Fitting an antibody to a charged surface of molybdopterin synthase

How does a protein grip a surface whose charges are already comfortable in water? Every charged group it covers gives up some of that water and needs something in return. Our target, the sulfur carrier subunit of molybdopterin synthase, poses this problem with glutamates and lysines set close together among helices and loops. The binder is an antibody Fv. All structures and effects on binding here are computed estimates, untested by experiment.

The target sequence is: MIKVLFFAQTRELVGVDSVDVEANFDTVESLRAHLAEQEGKWSLALEAGKLLAAVNQSIVPLETTLQDGDEVAFFPPVTGG

The starting antibody is: VH: QVQLTESGPGLVAPSQSLSITCTVSGFSLTNYSVHWVRQPPGKGLEWLVVIKIDGNEYYNSALKSRLSISKDNSKSQVFLKMNSLQTDDTAMYYCARGYLMDYWGQGTTLTVSS VL: DIELTQSPATLSVTPGDSVSLSCRASQSIDTDLHWYQQKSHESPRLLIKYASTLQSGIPSRFSGSGSGTDFTLSINSVETEDFGMYFCQQVDDYPRTFGGGTKLEIK

The two are predicted to dock like this:
Amino acid sequence: MIKVLFFAQTRELVGVDSVDVEANFDTVESLRAHLAEQEGKWSLALEAGKLLAAVNQSIVPLETTLQDGDEVAFFPPVTGG
Amino acid sequence: QVQLTESGPGLVAPSQSLSITCTVSGFSLTNYSVHWVRQPPGKGLEWLVVIKIDGNEYYNSALKSRLSISKDNSKSQVFLKMNSLQTDDTAMYYCARGYLMDYWGQGTTLTVSS
Amino acid sequence: DIELTQSPATLSVTPGDSVSLSCRASQSIDTDLHWYQQKSHESPRLLIKYASTLQSGIPSRFSGSGSGTDFTLSINSVETEDFGMYFCQQVDDYPRTFGGGTKLEIK
């Protein structure tokens, strides 16, 4: 299982704090794309060019490989004060 | 590079069936839905059908009895079938990627004429 | 089915003009509305998603606004490359539906 966490505006748009998914995704990008295809504001929240990802608390590129047991976080770039 | 390419018969007689294939590259059909949209000459866009990543299918209400959609994820292909063609089914047929429909194929023309 | 009504049907302008295109939904669709551009002999191109979010690669002279039933696409200082058809699409419910389109043409 992979645990996926959502923070800030990303969390507000998808309406949940977290989801658990089966470890059937090669990369963070494949996980992002799959989740973004859900009904509601998921495709807006998870837009690839406007999103940061972390795996096990380290910010990573979307091409990063995933493994069973990973924790993935999605959140917008911090630009406000 | 994300690409979608439609291929179909071009010319079909009335009452026959249409089969059109959308071949995709640069993305996986396990991660993106695919929609079909048509456009009669000089007219607007008409949404036809979607096949979702979970396999669920949603159809245009007026055309539902004549349409079917299927896919083969391993071949990166989506198939549109329409039965009982009439001359007003003459249109450009497009496939488009995902909930956003952010990438479209170039379209394939279907002419229904005797 | 959710109907989308676009107005005007045709809008004739001179390059440099600023314009607004209207899309009205038959029921509230929140912000679940996309805008597409289609130039002659081309496939549609996504411009605006979720009423107001500019698609990557689209010029900033395009903007969108509205929620509920009334939506607007605005083009600040129309350029010659902007002439063509504009369609709105609702993504609130199935079946998906498009508006009838607005033709933006040179005066």
């Amino acid at each position: 299982m992979i645990k996926v966490l959502f923070f800030a505006q990303t969390r507000e748009l998808v309406g949940v704090d977290s989801v658990d998914v089966e470890a059937n995704f090669d990369t963070v990008e494949s996980l992002r794309a799959h989740l973004a295809e859900q009904e509601g504001k998921w495709s807006l929240a998870l837009e690839a060019g406007k999103l940061l990802a972390a795996v096990n608390q380290s910010i990573v590129p979307l091409e990063t490989t995933l493994q069973d047991g990973d924790e993935v976080a999605f959140f917008p770039p911090v630009t406000g004060g | 590079q994300v690409q979608l390419t439609e291929s179909g018969p071009g010319l079909v007689a009335p009452s026959q069936s249409l089969s059109i294939t959308c071949t995709v590259s640069g993305f996986s059909l396990t991660n993106y839905s695919v929609h079909w949209v048509r456009q009669p000459p000089g007219k607007g866009l008409e949404w036809l059908v979607v096949i979702k990543i979970d396999g669920n299918e949603y159809y245009n209400s007026a055309l539902k009895s004549r349409l079917s959609i299927s896919k083969d994820n391993s071949k990166s292909q989506v198939f549109l079938k329409m039965n009982s063609l009439q001359t007003d089914d003459t249109a450009m047929y497009y496939c488009a990627r995902g909930y956003l429909m952010d990438y479209w194929g170039q379209g394939t023309t279907l002419t229904v004429s005797s | 089915d959710i109907e989308l009504t676009q107005s005007p049907a045709t809008l004739s302008v001179t390059p440099g003009d600023s314009v607004s295109l209207s899309c009205r939904a038959s029921q509230s669709i929140d912000t679940d509305l996309h805008w597409y551009q289609q130039k002659s002999h081309e496939s549609p191109r996504l411009l605006i998603k979720y009423a107001s979010t500019l698609q990557s690669g689209i010029p900033s002279r395009f903007s969108g606004s509205g929620s509920g039933t009334d939506f607007t696409l605005s083009i600040n200082s129309v350029e010659t490359e902007d002439f063509g058809m504009y369609f709105c699409q609702q993504v609130d419910d199935y079946p998906r539906t498009f508006g009838g389109g607005t033709k933006l043409e040179i005066k």

Numbering runs sequentially along each chain. Antibody residues are marked heavy-chain or light-chain, and the others belong to the target. In the starting model, the heavy chain meets Ala33, His34 and Glu37, the light chain meets Gly40, Lys41, Leu44 and Glu47, and both reach Glu39 and Ser43. Each variant is compared with its parent, the best design so far.

Is it correct to say that light-chain K49R outperforms the parent? No, it is predicted to underperform. Light-chain Lys49, a framework residue, forms a salt bridge with Glu47. Arginine keeps the positive charge but spreads it over a broader group. The variant cannot be placed reliably on the target, so its contacts offer no explanation, and the lysine stays.

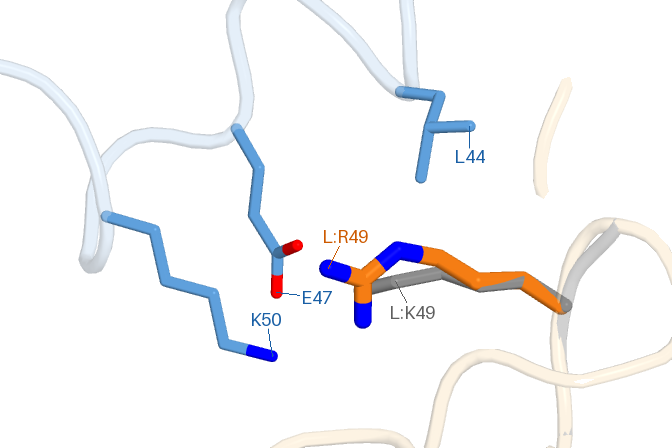
Light-chain K49R is laid onto the parent's pose near Leu44, Glu47 and Lys50, with the old side chain gray, the new one orange and target residues blue. The close-ups each come from a single predicted structure, whose polar contacts are dashed; a bond that most other predictions lack is treated as absent in the text.

Does binding get worse or better with light-chain Y94F? Most likely neither, according to the prediction. Light-chain Tyr94 in CDR-L3 rests against Glu39 and hydrogen-bonds to it, whereas phenylalanine, lacking the hydroxyl, hardly reaches it. Heavy-chain Lys52 also loses its salt bridge to Glu39. In exchange, heavy-chain Tyr99 hydrogen-bonds to Glu39 and leans on Glu37, while heavy-chain Asn31 settles against Ala33. These shifts may cancel, and the parent is retained.

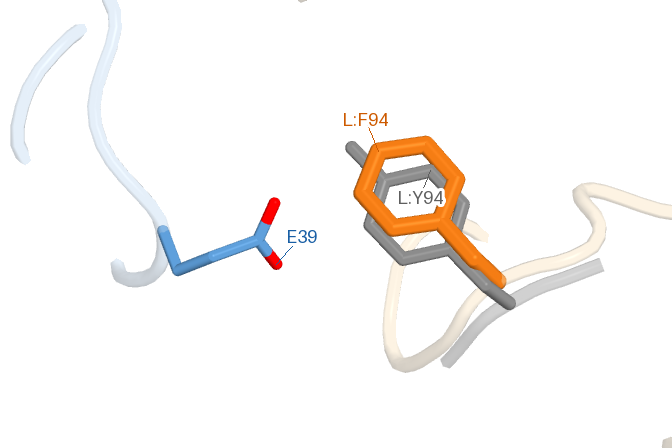
Light-chain Y94F is shown with the target's Glu39.

Judge light-chain R96Y: does binding drop? Yes, predicted binding drops. Light-chain Arg96 in CDR-L3 makes a salt bridge with Glu39, which the neutral tyrosine only grazes. Heavy-chain Thr30 and Asn31 lose their hydrogen bonds to His34 as well. New packing at Ala33 and Glu37, and a hydrogen bond from light-chain Thr31 to Lys41, apparently fail to compensate. Glu39 seems to need this positive partner, and the arginine stays.

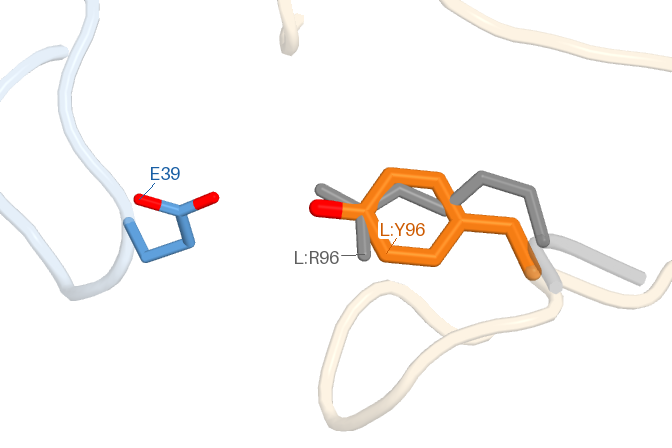
Light-chain R96Y is shown with the target's Glu39.

If we introduce heavy-chain G98R, should the binder improve? No, expect a large decline. Heavy-chain Gly98 in CDR-H3 makes only glancing contact with Glu37. A positive charge near that glutamate sounds attractive, yet the variant yields no dependable bound structure. Glycine takes little room and permits unusual backbone angles, and the loop may rely on either property. The replacement is dropped.

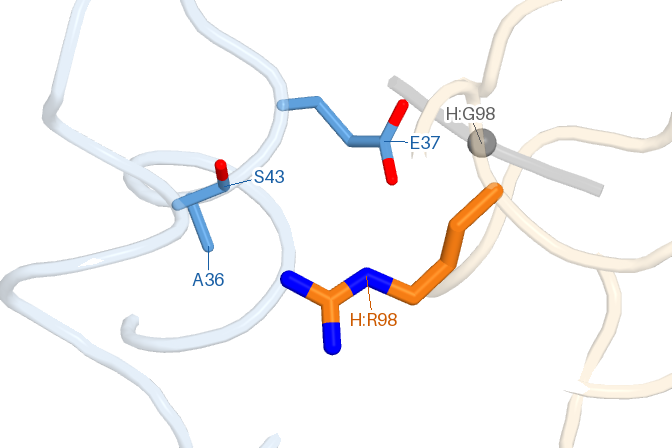
Heavy-chain G98R appears beside Ala36, Glu37 and Ser43.

Would swapping the parent for light-chain Y50D improve our binder? No, the prediction is a severe setback. Light-chain Tyr50 in CDR-L2 lies against Lys41 and Leu44 and hydrogen-bonds to Ser43 and the Gly40 backbone. With aspartate, the model finds no trustworthy arrangement. A short carboxylate probably cannot supply the ring's nonpolar surface or the hydroxyl's reach, even with a lysine nearby. The tyrosine stays.

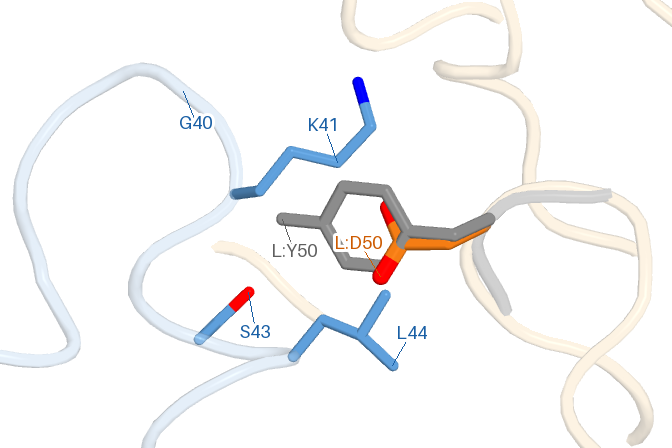
Light-chain Y50D is laid onto the parent's pose beside Gly40, Lys41, Ser43 and Leu44.

Is it fair to say that heavy-chain S33R beats the parent? No, its predicted performance is on par. Heavy-chain Ser33 in CDR-H1 hydrogen-bonds to Glu37 through both backbone and side chain. Arginine keeps the backbone bond, reaches the Glu37 backbone, and forms salt bridges with Glu37 and Glu39. However, the hydrogen bonds to His34 disappear, as does the packing of heavy-chain Ile53 against Glu37. The new charge pairs seem only to repay those losses, so the parent stands.

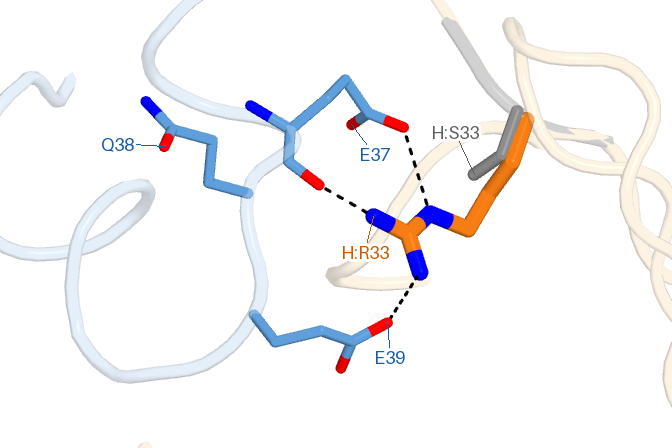
Heavy-chain S33R appears with Glu37, Gln38 and Glu39.

Does heavy-chain Y99K make binding worse or better? Far worse, the model predicts. Heavy-chain Tyr99 in CDR-H3 holds Glu37 through a backbone hydrogen bond and lies against Glu39. Lysine offers a charge complementary to both, but no convincing complex emerges. Perhaps a flexible chain cannot stand in for a flat ring here. The variant is set aside.

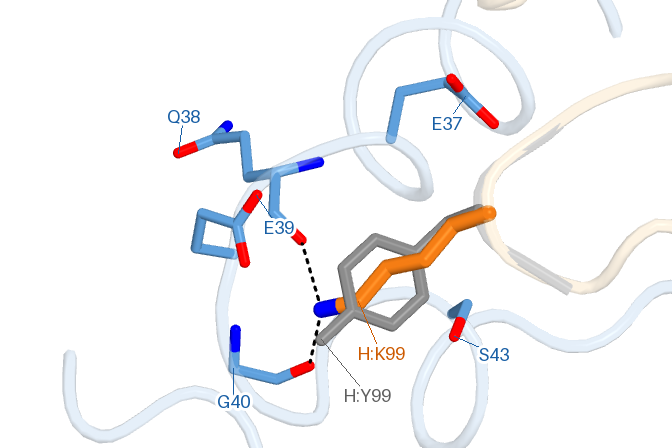
Heavy-chain Y99K is shown among Glu37, Gln38, Glu39, Gly40 and Ser43.

Now judge heavy-chain Y99W: does binding fall? Yes, it is predicted to fall. Tryptophan preserves the tyrosine's contacts and adds packing against Glu37, while light-chain Thr31 gains a hydrogen bond to Lys41. But heavy-chain Thr30 and Asn31 let go of His34, and heavy-chain Ile53 leaves Glu37. The larger ring may make room for itself at its neighbors' expense. The parent is unchanged.

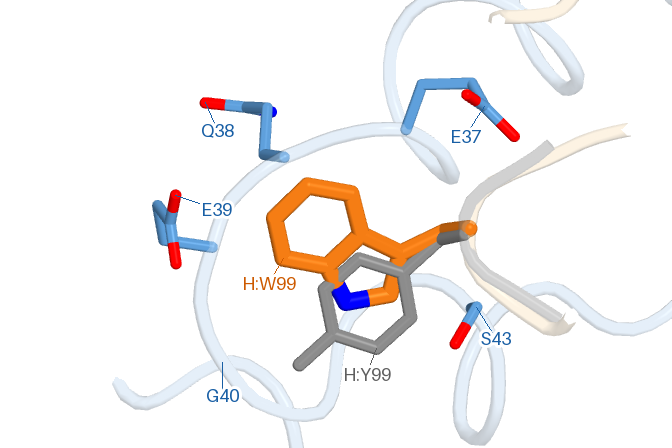
Heavy-chain Y99W is shown among Glu37, Gln38, Glu39, Gly40 and Ser43.

Should we expect improvement from heavy-chain K52Y + light-chain T31Y? No, expect a steep decline. Heavy-chain Lys52 in CDR-H2 forms a salt bridge with Glu39, while light-chain Thr31 in CDR-L1 only brushes Lys41. The variant's placement is too uncertain to read contacts from. Lost charge or added bulk could be responsible, but we cannot assign the result to either replacement, and neither is kept.

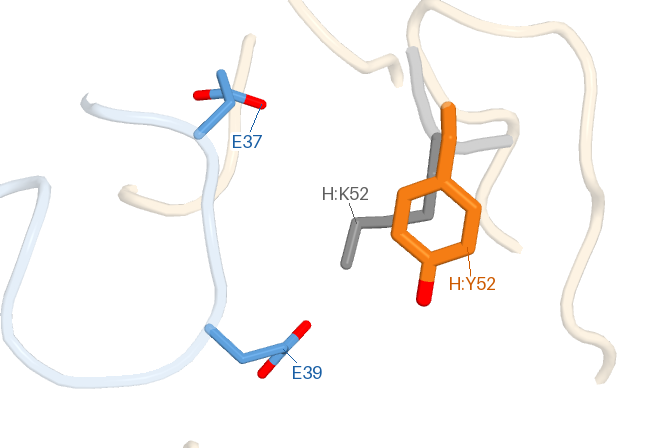
Heavy-chain K52Y is laid onto the parent's pose near Glu37 and Glu39.

Would trading the parent for heavy-chain N31W give us a better binder? No, a major setback is predicted. Heavy-chain Asn31 in CDR-H1 hydrogen-bonds to His34. With tryptophan, no reliable complex is found, so we can only suspect that the bulky ring cannot fill the small amide's role. The asparagine stays.

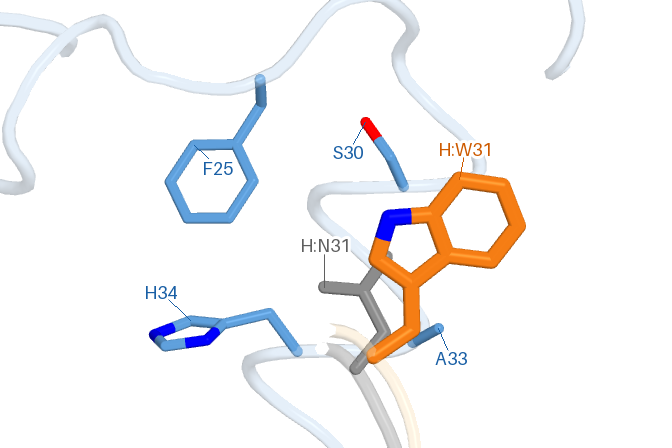
Heavy-chain N31W appears beside Phe25, Ser30, Ala33 and His34.

Can we say that heavy-chain Y99H outperforms the parent? Yes, it is predicted to. Like tyrosine, histidine bonds to Glu37 through its backbone and rests on Glu39. Light-chain Thr31 gains a hydrogen bond to Lys41, but light-chain Asp32 loses its salt bridge there, light-chain Tyr50 loses its bond to Ser43, and heavy-chain Ile53 comes away from Glu37. These contacts do not readily explain the gain. Given lysine and tryptophan, we might infer that a compact ring fits best. This variant becomes the parent.

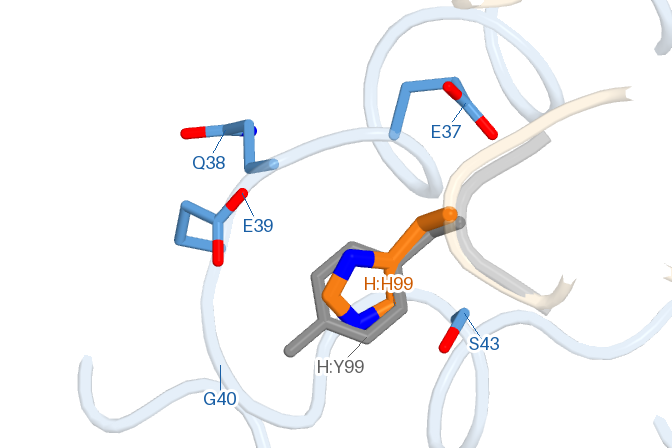
Heavy-chain Y99H is shown among Glu37, Gln38, Glu39, Gly40 and Ser43.

Is binding worse or better with heavy-chain L100E + light-chain Y94F? Most likely better, by the prediction. Heavy-chain Leu100 in CDR-H3 simply rests against Ser43, whereas glutamate also hydrogen-bonds to it. Light-chain Phe94 still touches Glu39 but cannot hydrogen-bond to it, a role that heavy-chain His99 takes up. Heavy-chain Lys52 bonds to the Glu37 backbone, and heavy-chain Ile53 returns to Glu37. Light-chain Y94F alone made little difference, but on another parent, so neither replacement can claim the credit. Both are carried forward.

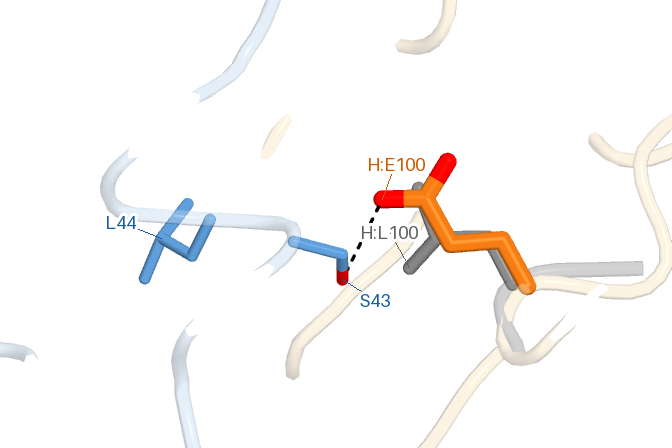
Heavy-chain L100E appears with Ser43 and Leu44.

Judge light-chain K49R on this parent: does binding drop? No, predicted binding holds steady. Arginine keeps the salt bridge with Glu47 but sits near the like charge of the target's Lys50, so it seems to offer no advantage. The same replacement did worse earlier, a reminder that outcomes depend on the parent. The lysine stays.

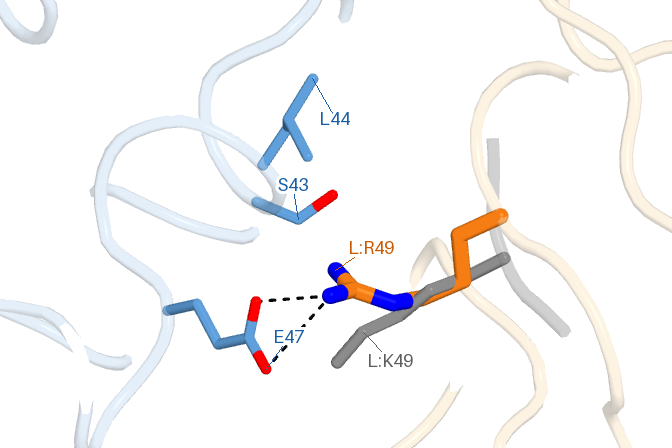
Light-chain K49R is shown with Ser43, Leu44 and Glu47.

If we introduce heavy-chain Y32F, should the binder improve? No, expect no meaningful change. Heavy-chain Tyr32 in CDR-H1 lies against Ala33 and Glu37, and phenylalanine does the same. The ring apparently does the work without the hydroxyl. The parent is retained.

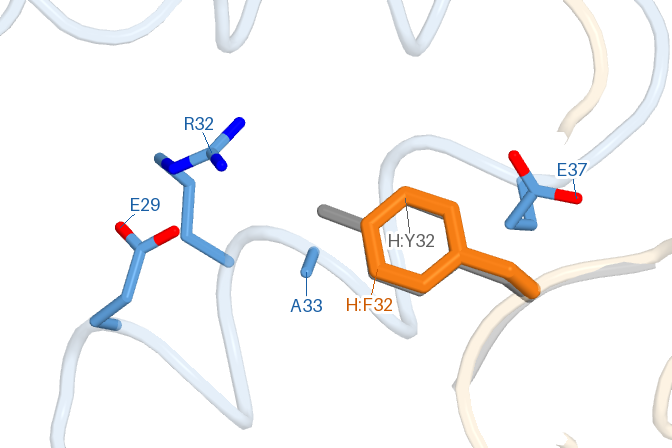
Heavy-chain Y32F appears beside the target's Glu29, Arg32, Ala33 and Glu37.

Would swapping the parent for light-chain D32M improve our binder? Yes, an improvement is predicted. Light-chain Asp32 in CDR-L1 has a salt bridge to Lys41 in this comparison, though that pairing comes and goes between models. Methionine instead nestles against Gly40 and Lys41. Meanwhile, heavy-chain His99 parts from Glu39, and heavy-chain Lys52 releases the Glu37 backbone. With light-chain Asp30 already pairing with the charge of Lys41, covering that lysine's hydrocarbon stem may be worth more than another carboxylate. The replacement is kept.

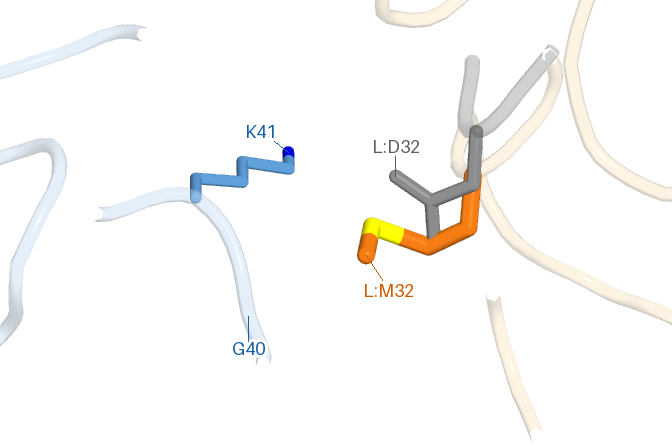
Light-chain D32M is shown with Gly40 and Lys41.

The best design overall combines heavy-chain Y99H + L100E with light-chain D32M + Y94F. It is predicted to bind far better than the starting antibody, and its interface is modeled with confidence.

Its sequence is: VH: QVQLTESGPGLVAPSQSLSITCTVSGFSLTNYSVHWVRQPPGKGLEWLVVIKIDGNEYYNSALKSRLSISKDNSKSQVFLKMNSLQTDDTAMYYCARGHEMDYWGQGTTLTVSS VL: DIELTQSPATLSVTPGDSVSLSCRASQSIDTMLHWYQQKSHESPRLLIKYASTLQSGIPSRFSGSGSGTDFTLSINSVETEDFGMYFCQQVDDFPRTFGGGTKLEIK

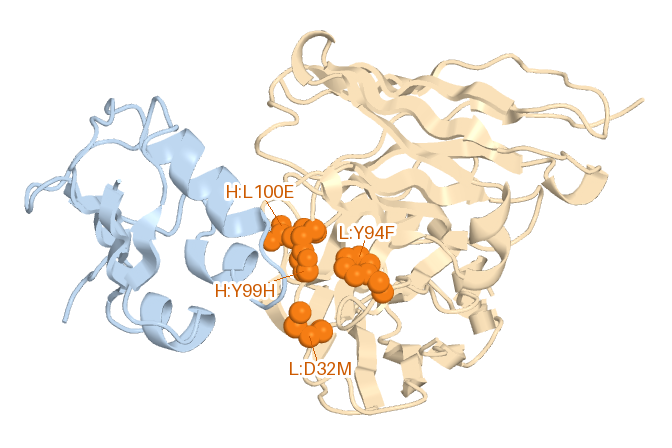
The whole final complex is shown with the target pale blue, the binder pale orange and the side chains that differ from the start as orange spheres.

What, then, does this target want from a binder? At its glutamates, the predictions favor keeping positive partners in place: heavy-chain Lys52 and light-chain Arg96 for Glu39, and light-chain Lys49 for Glu47. Along the helix bearing Ala33, His34 and Glu37, they favor hydrogen bonds from heavy-chain Thr30, Asn31 and Ser33, with packing from heavy-chain Ile53 and an aromatic ring at heavy-chain position 32. In CDR-H3, they prefer heavy-chain Gly98 followed by the compact ring of histidine. A polar partner for Ser43, heavy-chain Glu100, does well in company with light-chain Phe94.

Around Lys41 and Leu44, the predictions favor one charge partner, light-chain Asp30, supported by the nonpolar surfaces of light-chain Met32 and Tyr50. They argue against bulky residues at heavy-chain positions 31 and 98, lysine or tryptophan at heavy-chain position 99, and giving up the ring of light-chain Tyr50 or the charge of light-chain Arg96. Extra positive charge near the glutamates brings no predicted gain, so on this surface a side chain's fit appears to matter at least as much as its charge.